# Minibinder variants against a DUF86 domain-containing protein

The starting design is an 88-residue minibinder that rests its first and fourth helices against two helical stretches of a Bacteroidota DUF86 domain-containing protein and the loop between them.

Target sequence: MRDERVYMQDIIESIELIFNYIGEKTEFEFSQNLLIQDAVYRSFEIIGEATANLSEEFRQKYPEVEWRLMRAMRNKLAHEYFGISSQTIYNTVQQNLPVLLTKLRHIYLSL

Starting binder sequence: SDSPAFHLFLWFIALVAYYQGDEEDGYTKEDLIELGRETLAAFEDHPDKEIKAEVRKNLEILENNPLTDDVLYAVASRVEGLYEELAQ

Here is the predicted structure of the unmutated complex.
Amino acid sequence: MRDERVYMQDIIESIELIFNYIGEKTEFEFSQNLLIQDAVYRSFEIIGEATANLSEEFRQKYPEVEWRLMRAMRNKLAHEYFGISSQTIYNTVQQNLPVLLTKLRHIYLSL
Amino acid sequence: SDSPAFHLFLWFIALVAYYQGDEEDGYTKEDLIELGRETLAAFEDHPDKEIKAEVRKNLEILENNPLTDDVLYAVASRVEGLYEELAQ
Repeated sequence: MRDERVYMQDIIESIELIFNYIGEKTEFEFSQNLLIQDAVYRSFEIIGEATANLSEEFRQKYPEVEWRLMRAMRNKLAHEYFGISSQTIYNTVQQNLPVLLTKLRHIYLSL
Repeated sequence: SDSPAFHLFLWFIALVAYYQGDEEDGYTKEDLIELGRETLAAFEDHPDKEIKAEVRKNLEILENNPLTDDVLYAVASRVEGLYEELAQ
């Protein structure tokens, strides 16, 4: 599991960076800060790439994690023509990421 | 048993991934339809019947049309809009 531990660490650290980049910003403040938006989008891409490198066997062992969603983050979310809005990203970070991080940390400690 | 808003987000992300053509991440047309059906099911008991009707309408668009760029953009945009309405 050495490779899986490394990928899991990359995922967890990237989620922690997203929280640090957003900090205490409101949705409006986030929407006005293109530099922070780009940093958050890049962190999601890293999460998706690391998830894609996890084996199917590993992912099947932990079905409580939404691996398909995390893997899909590998796509460029800030696509000029067909991308995700800053509002949707902000809401996902606030509403979904904390529970995901808790699950991932629990798994990581067992490796 | 994830929330209706989470199902909309997952469906939206899958639509974006499909549009960008990343075959390694593996969303097919059939996957998009299945995610839409799961999303519609998540709205079964939801009090806002207009949102449920919009989910159904966009699922039917996917089921009944070739997935051209215009179709994917229209559906993805509306699904994202519905997510944003609920995430408020």

Binder helix 1 lays nonpolar side chains across target L69, M73, F82 and I84, and the acidic loop after it pairs with target R74. Helix 4 runs from target F82 to Q95, forming several hydrogen bonds.

However plausible, the structures and binding effects described here are computed, not measured. Each round mutates the reference, meaning the best design so far, and is compared with it.

## Round 1: F12R+L72F

Binder F12 in helix 1 rests on target I84, and binder L72 in helix 4 on target F82. The double mutant is predicted to bind about as tightly as the starting design, which remains the reference.

R12 still meets target I84 and hydrogen-bonds to the backbone of target F82 and G83, while F72 stays on F82. Arginine's long stem may stand in for the ring.

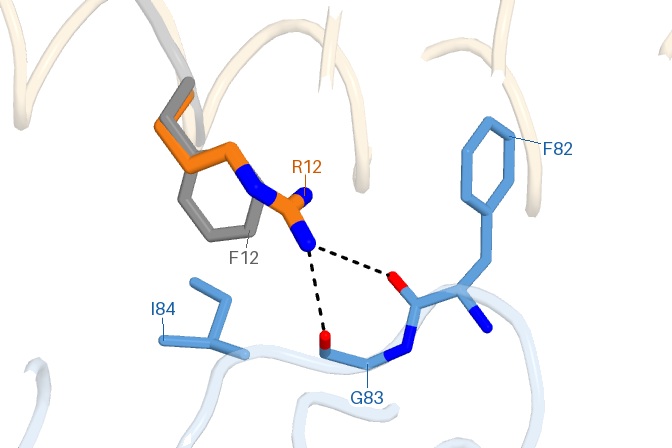
F12R beside target F82, G83 and I84, with the old side chain gray, the new one orange and target residues blue. Here and below, any dashes link polar atoms that lie close in one sampled model; the description keeps to bonds found in a majority of the models.

## Round 2: F12G

This mutation removes the binder side chain covering target I84. With F12G in place, the target is predicted to be engaged less well than by the reference.

The model cannot place this variant reliably, so its contacts are unknown. Glycine may both uncover I84 and loosen helix 1.

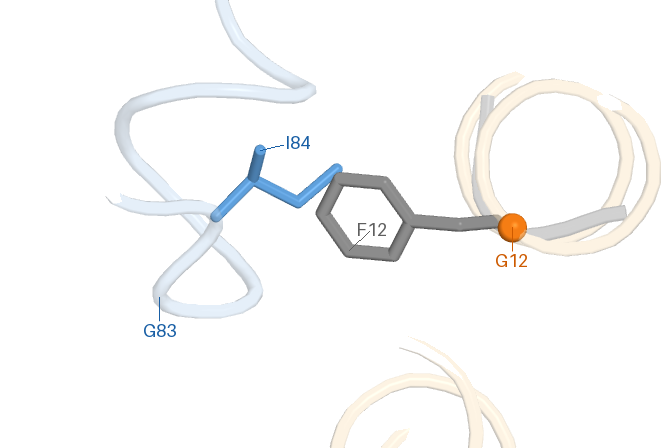
F12G beside target G83 and I84.

## Round 3: Y73I

Binder Y73, in helix 4, leans on target F82. In terms of predicted binding, Y73I leaves the binder on par with the reference.

Isoleucine also reaches F82, although binder L72 loses touch with it. The aromatic ring and hydroxyl both appear dispensable.

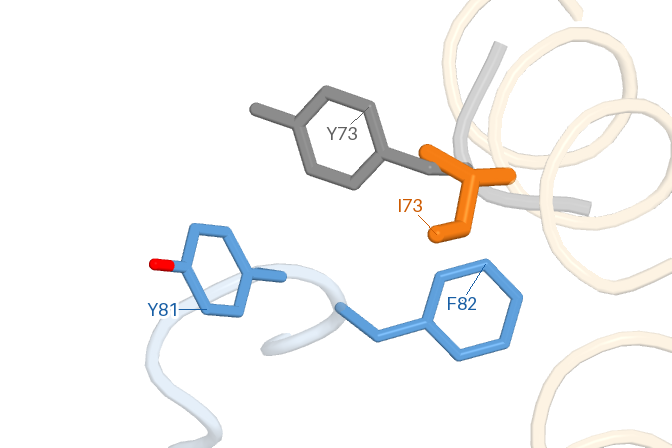
Y73I beside target Y81 and F82.

## Round 4: Y27Q+A76S

Binder loop residue Y27 lies against target R68 and A72 and hydrogen-bonds to the R68 backbone. Binder A76 touches target F82. For this variant, predicted binding is essentially unchanged.

Q27 only grazes R68, while S76 keeps the F82 contact. The tyrosine's interactions seem to contribute little, unless the two mutations offset each other.

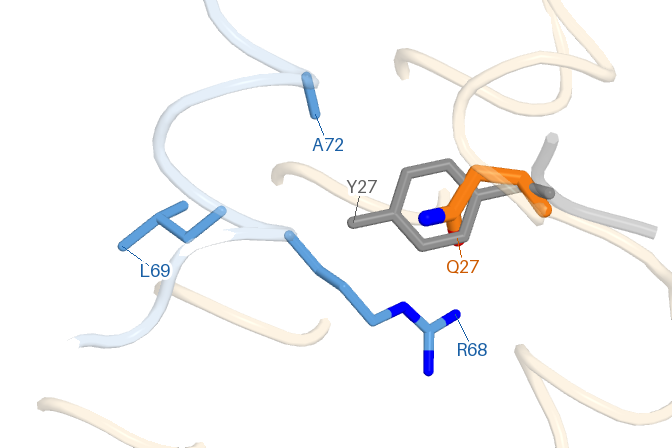
Y27Q beside target R68, L69 and A72.

## Round 5: F6W+E84N

Binder F6, early in helix 1, sits on target E66 and L69. Binder E84, in helix 4, touches target Q87 and hydrogen-bonds to target S85 and T88. The pair gives a far tighter predicted binder and becomes the reference.

W6 keeps both neighbors, hydrogen-bonds to target E66 and reaches target N96. N84 bonds to target T88 and N91, and its neutral amide may also ease charge crowding near binder E80. This round alone cannot assign the gain to either mutation.

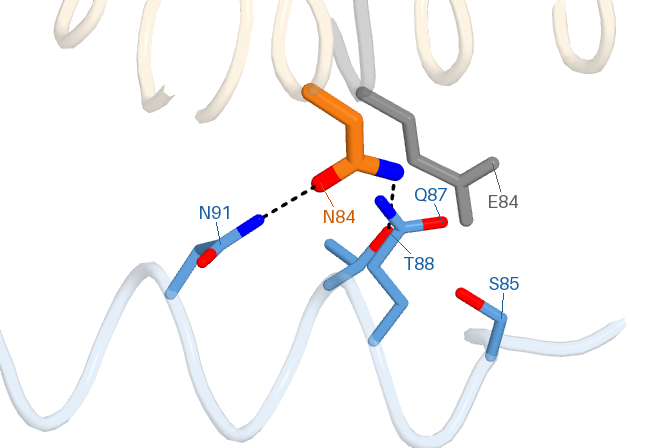
E84N beside target S85, Q87, T88 and N91.

## Round 6: Y73S

A small polar residue replaces the binder tyrosine next to target F82. With Y73S in place, the modelled binder engages the target about as well as the reference does.

Even serine maintains contact with F82, suggesting that side-chain size matters little here.

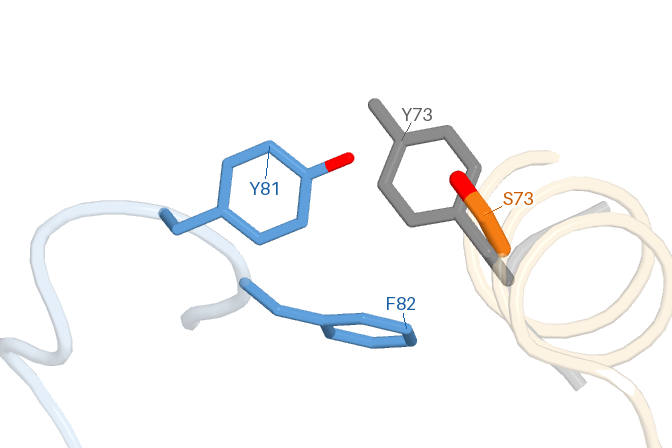
Y73S beside target Y81 and F82.

## Round 7: F9Y

Binder F9, in helix 1, nestles among target L69, M73, T88 and T92. In predicted binding, F9Y makes the design inferior to the reference.

Y9 no longer reaches target M73, and binder Y83 loses its packing against target T92. The largely nonpolar pocket probably cannot take the added hydroxyl without shifting the ring.

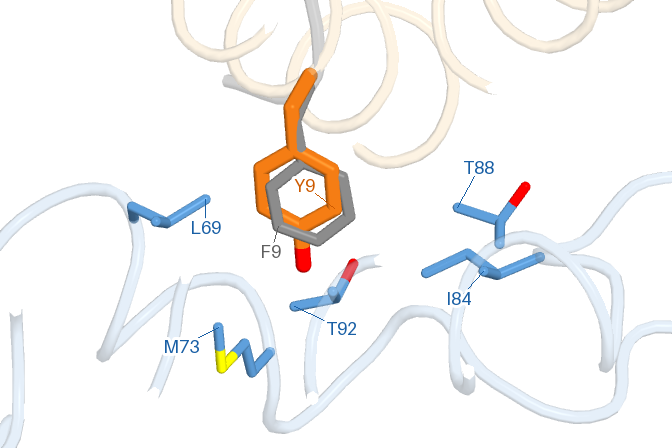
F9Y beside target L69, M73, I84, T88 and T92.

## Round 8: D25V+A87L

Binder loop residue D25 forms salt bridges with target R71 and R74, while binder A87 touches target N91. For this variant, computed binding stays about level, and neither mutation is kept.

V25 lies against target R68, R71 and A72, with its backbone bonded to R68, and L87 spans target N91 and Q95. Added packing may compensate for the lost charge pairs.

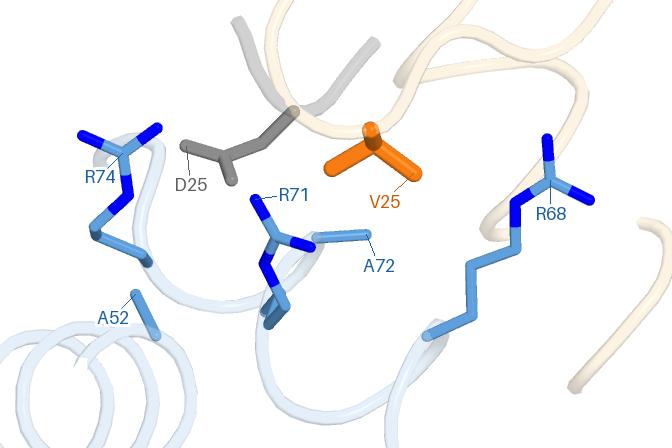
D25V beside target A52, R68, R71, A72 and R74.

## Round 9: L10K

Binder L10, in helix 1, makes a nonpolar contact with target L69. The lysine variant is predicted to bind more tightly, so L10K joins F6W+E84N in the reference.

K10 lies along target E66 and forms a salt bridge with it. Matching this acid at the edge of the nonpolar patch is the likely benefit, though contacts also shift at binder V16 and D25.

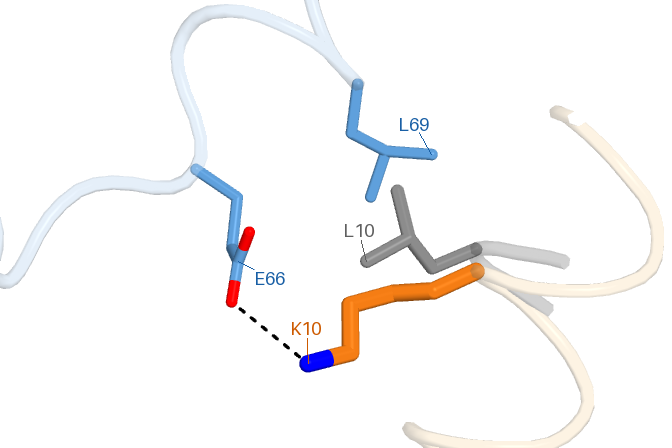
L10K beside target E66 and L69.

## Round 10: Y73I

Binder Y73 still borders target F82 in the updated reference. With Y73I in place, the target is expected to be engaged about equally well.

Isoleucine again preserves the F82 contact, so the tolerance seen in round 3 holds in this background.

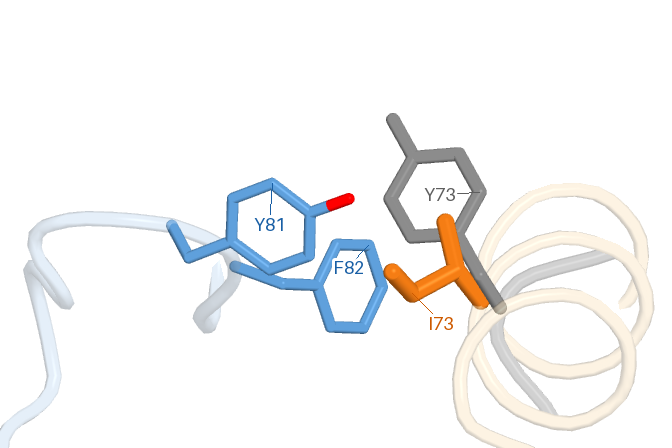
Y73I beside target Y81 and F82.

## Round 11: I13S

Binder I13, midway along helix 1, fits against target L69, M73 and I84. For modelled binding, I13S puts the design below the reference.

S13 loses all three contacts and makes only a backbone hydrogen bond to target K76. A small polar side chain probably leaves this hydrophobic patch underfilled.

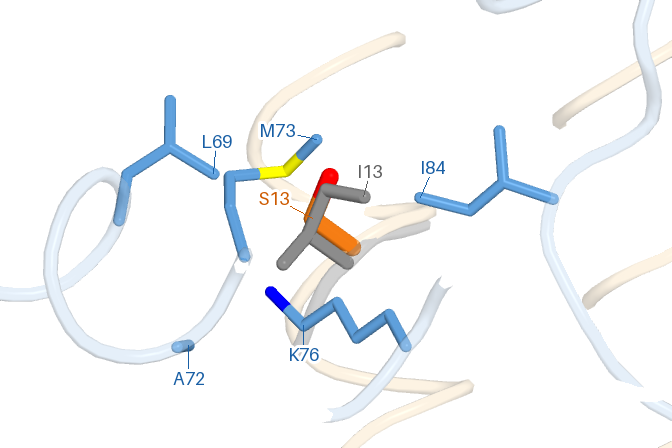
I13S beside target L69, A72, M73, K76 and I84.

## Round 12: Y83W

Binder Y83, in helix 4, lies along target T88, N91 and T92, hydrogen-bonding to the T92 backbone and to target N96. For the Y83W variant, predicted binding deteriorates sharply.

W83 retains only the N91 contact, and binder F9 parts from target T88. Tryptophan lacks the hydroxyl and is probably too broad to sit where tyrosine does.

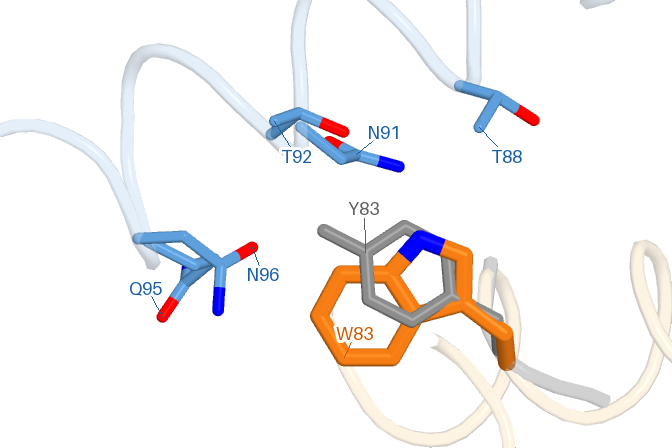
Y83W beside target T88, N91, T92, Q95 and N96.

## Round 13: S1Q+N84E

Binder S1 has no stable target contact, while binder N84 touches target Q87 and bonds to target T88 and N91. Together the mutations give a looser predicted binder than the reference.

Q1 bonds to target N96 and touches target V99, and E84 trades the N91 bond for one to target S85. The result fits a preference for asparagine at binder position 84, although S1Q could share responsibility.

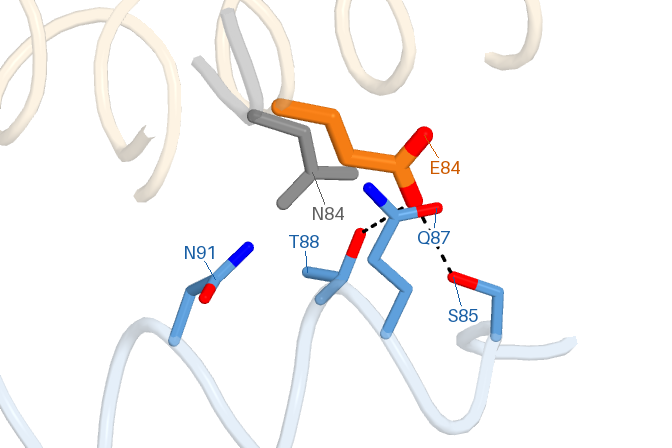
N84E beside target S85, Q87, T88 and N91.

## Round 14: A17I+E24V

Binder A17, in helix 1, only brushes target A72 and K76, and binder E24 forms a salt bridge with target R74. With both mutations in place, predicted engagement roughly matches the reference.

I17 reaches target N75 and L77, while V24 hardly meets R74, and binder V16 and Q20 lose their packing against K76. Gains and losses may cancel.

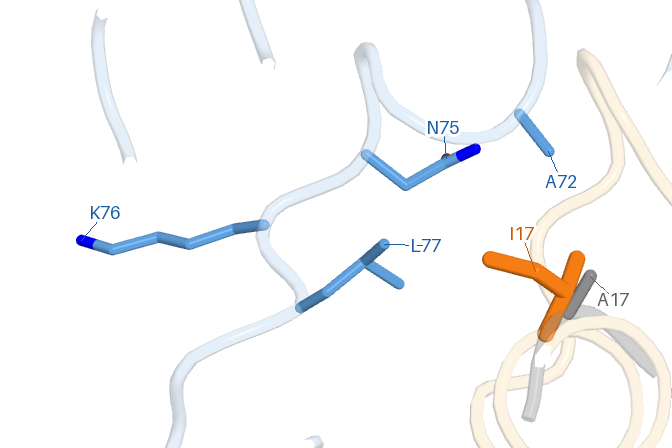
A17I beside target A72, N75, K76 and L77.

## Round 15: E80R

Binder E80, in helix 4, hydrogen-bonds to the backbone of target S85 and the side chains of target S85 and T88. In predicted binding, E80R makes the design far inferior to the reference.

R80 replaces that network with a bond to the backbone of target G83. A carboxylate can accept hydrogen bonds from a backbone NH and nearby hydroxyls, a role that arginine, a longer donor, presumably cannot fill.

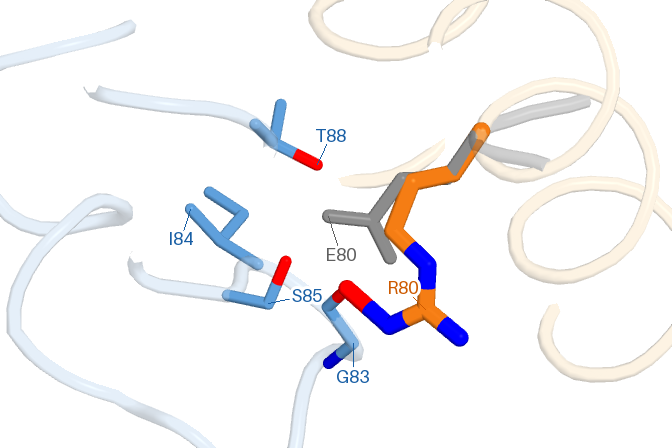
E80R beside target G83, I84, S85 and T88.

## Round 16: W6F

Binder W6 contacts target E66, L69 and N96, and this mutation restores the starting residue. For the W6F variant, predicted binding improves, and it becomes the reference, retaining K10 and N84.

F6 touches the same residues, so the contacts do not explain the difference. The result does suggest that E84N drives the gain in round 5.

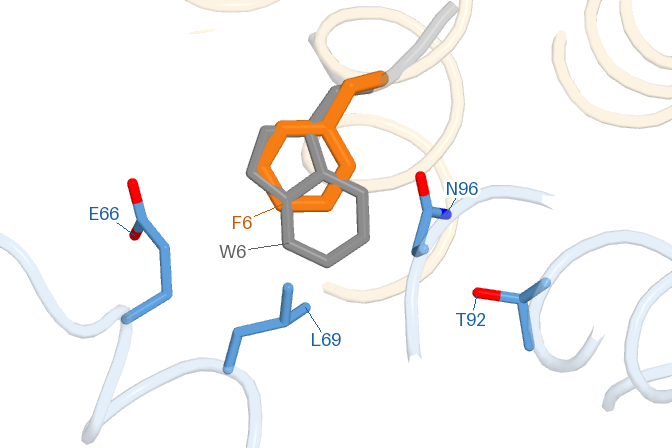
W6F beside target E66, L69, T92 and N96.

## Round 17: N84V

Binder N84 rests on target Q87 and bonds to target T88 and N91. With valine there, the binder is expected to hold the target more loosely than the reference does.

V84 keeps the Q87 contact but loses the hydrogen bonds, and binder Y83 loses its bond to target N96. Together with round 13, this points to a short, neutral amide suiting this polar surface.

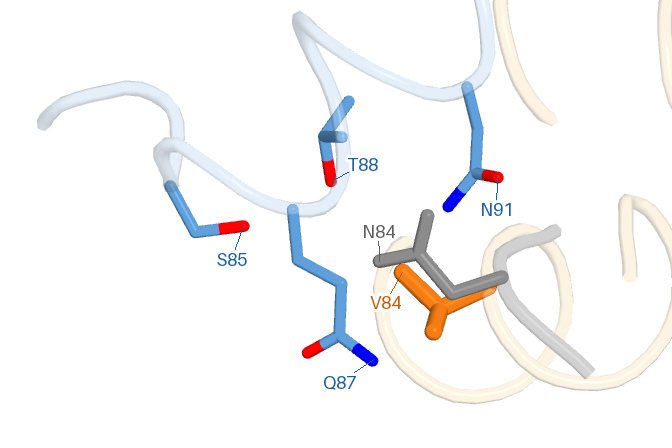
N84V beside target S85, Q87, T88 and N91.

## Round 18: Q20T

Binder Q20, at the end of helix 1, meets target K76 and H79 and bonds to the backbone of target F82. With Q20T in place, the target is predicted to be engaged about as well as by the reference.

The shorter threonine only skims K76 and H79, so glutamine's contacts appear to add little.

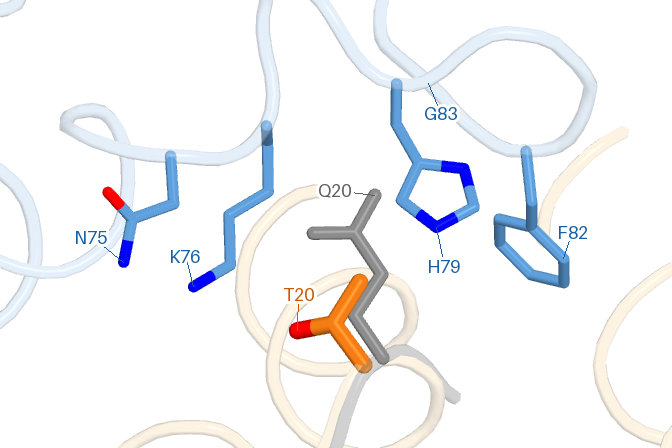
Q20T beside target N75, K76, H79, F82 and G83.

## Round 19: Q20D

An acid now replaces the same binder glutamine next to target K76, H79 and F82. In computed binding, Q20D is on par with the reference and is not carried forward.

D20 makes only glancing contact with target N75 and no salt bridge with K76, again suggesting a permissive position.

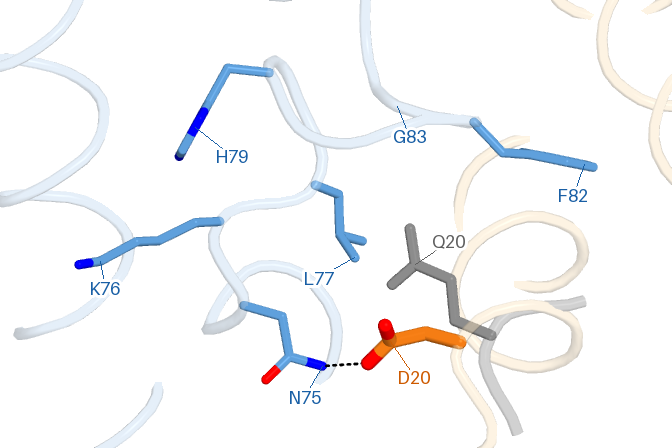
Q20D beside target N75, K76, L77, H79, F82 and G83.

## The final design and what the target wants

The best design overall is the round 16 reference, which differs from the start by L10K+E84N and is predicted to bind far better.

Final binder sequence: SDSPAFHLFKWFIALVAYYQGDEEDGYTKEDLIELGRETLAAFEDHPDKEIKAEVRKNLEILENNPLTDDVLYAVASRVEGLYNELAQ

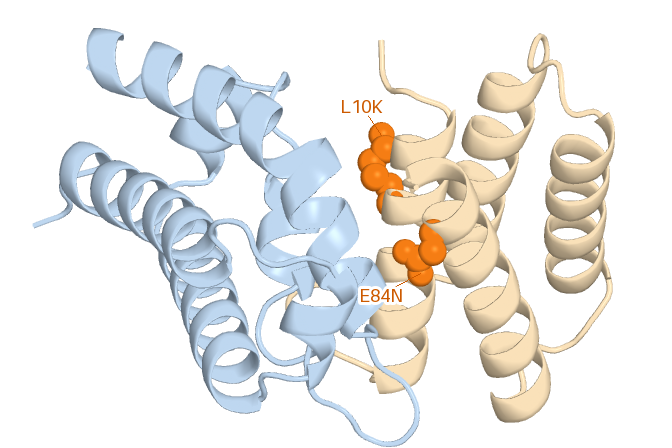
The final complex, with the target pale blue, the binder pale orange and the L10K and E84N side chains as orange spheres.

On binder helix 1, the predictions favor a nonpolar core, with F9 and I13 filling the patch around target L69 and M73. Position 12 appears to need a substantial side chain over target I84. At the rim, phenylalanine is preferred to tryptophan at binder position 6, and lysine to leucine at position 10, opposite target E66.

On binder helix 4, they favor closely matched hydrogen bonding: glutamate at 80 for target S85 and T88, tyrosine at 83 for target T92 and N96, and asparagine at 84 for target T88 and N91. Binder positions 20 and 73 tolerate the replacements tried, as do 17, 24, 25, 27, 72, 76 and 87 within paired mutations.

The predictions weigh most heavily against arginine at binder position 80 and tryptophan at 83. They also disfavor adding a hydroxyl at 9, cutting back to glycine at 12 or serine at 13, and giving up the amide at 84.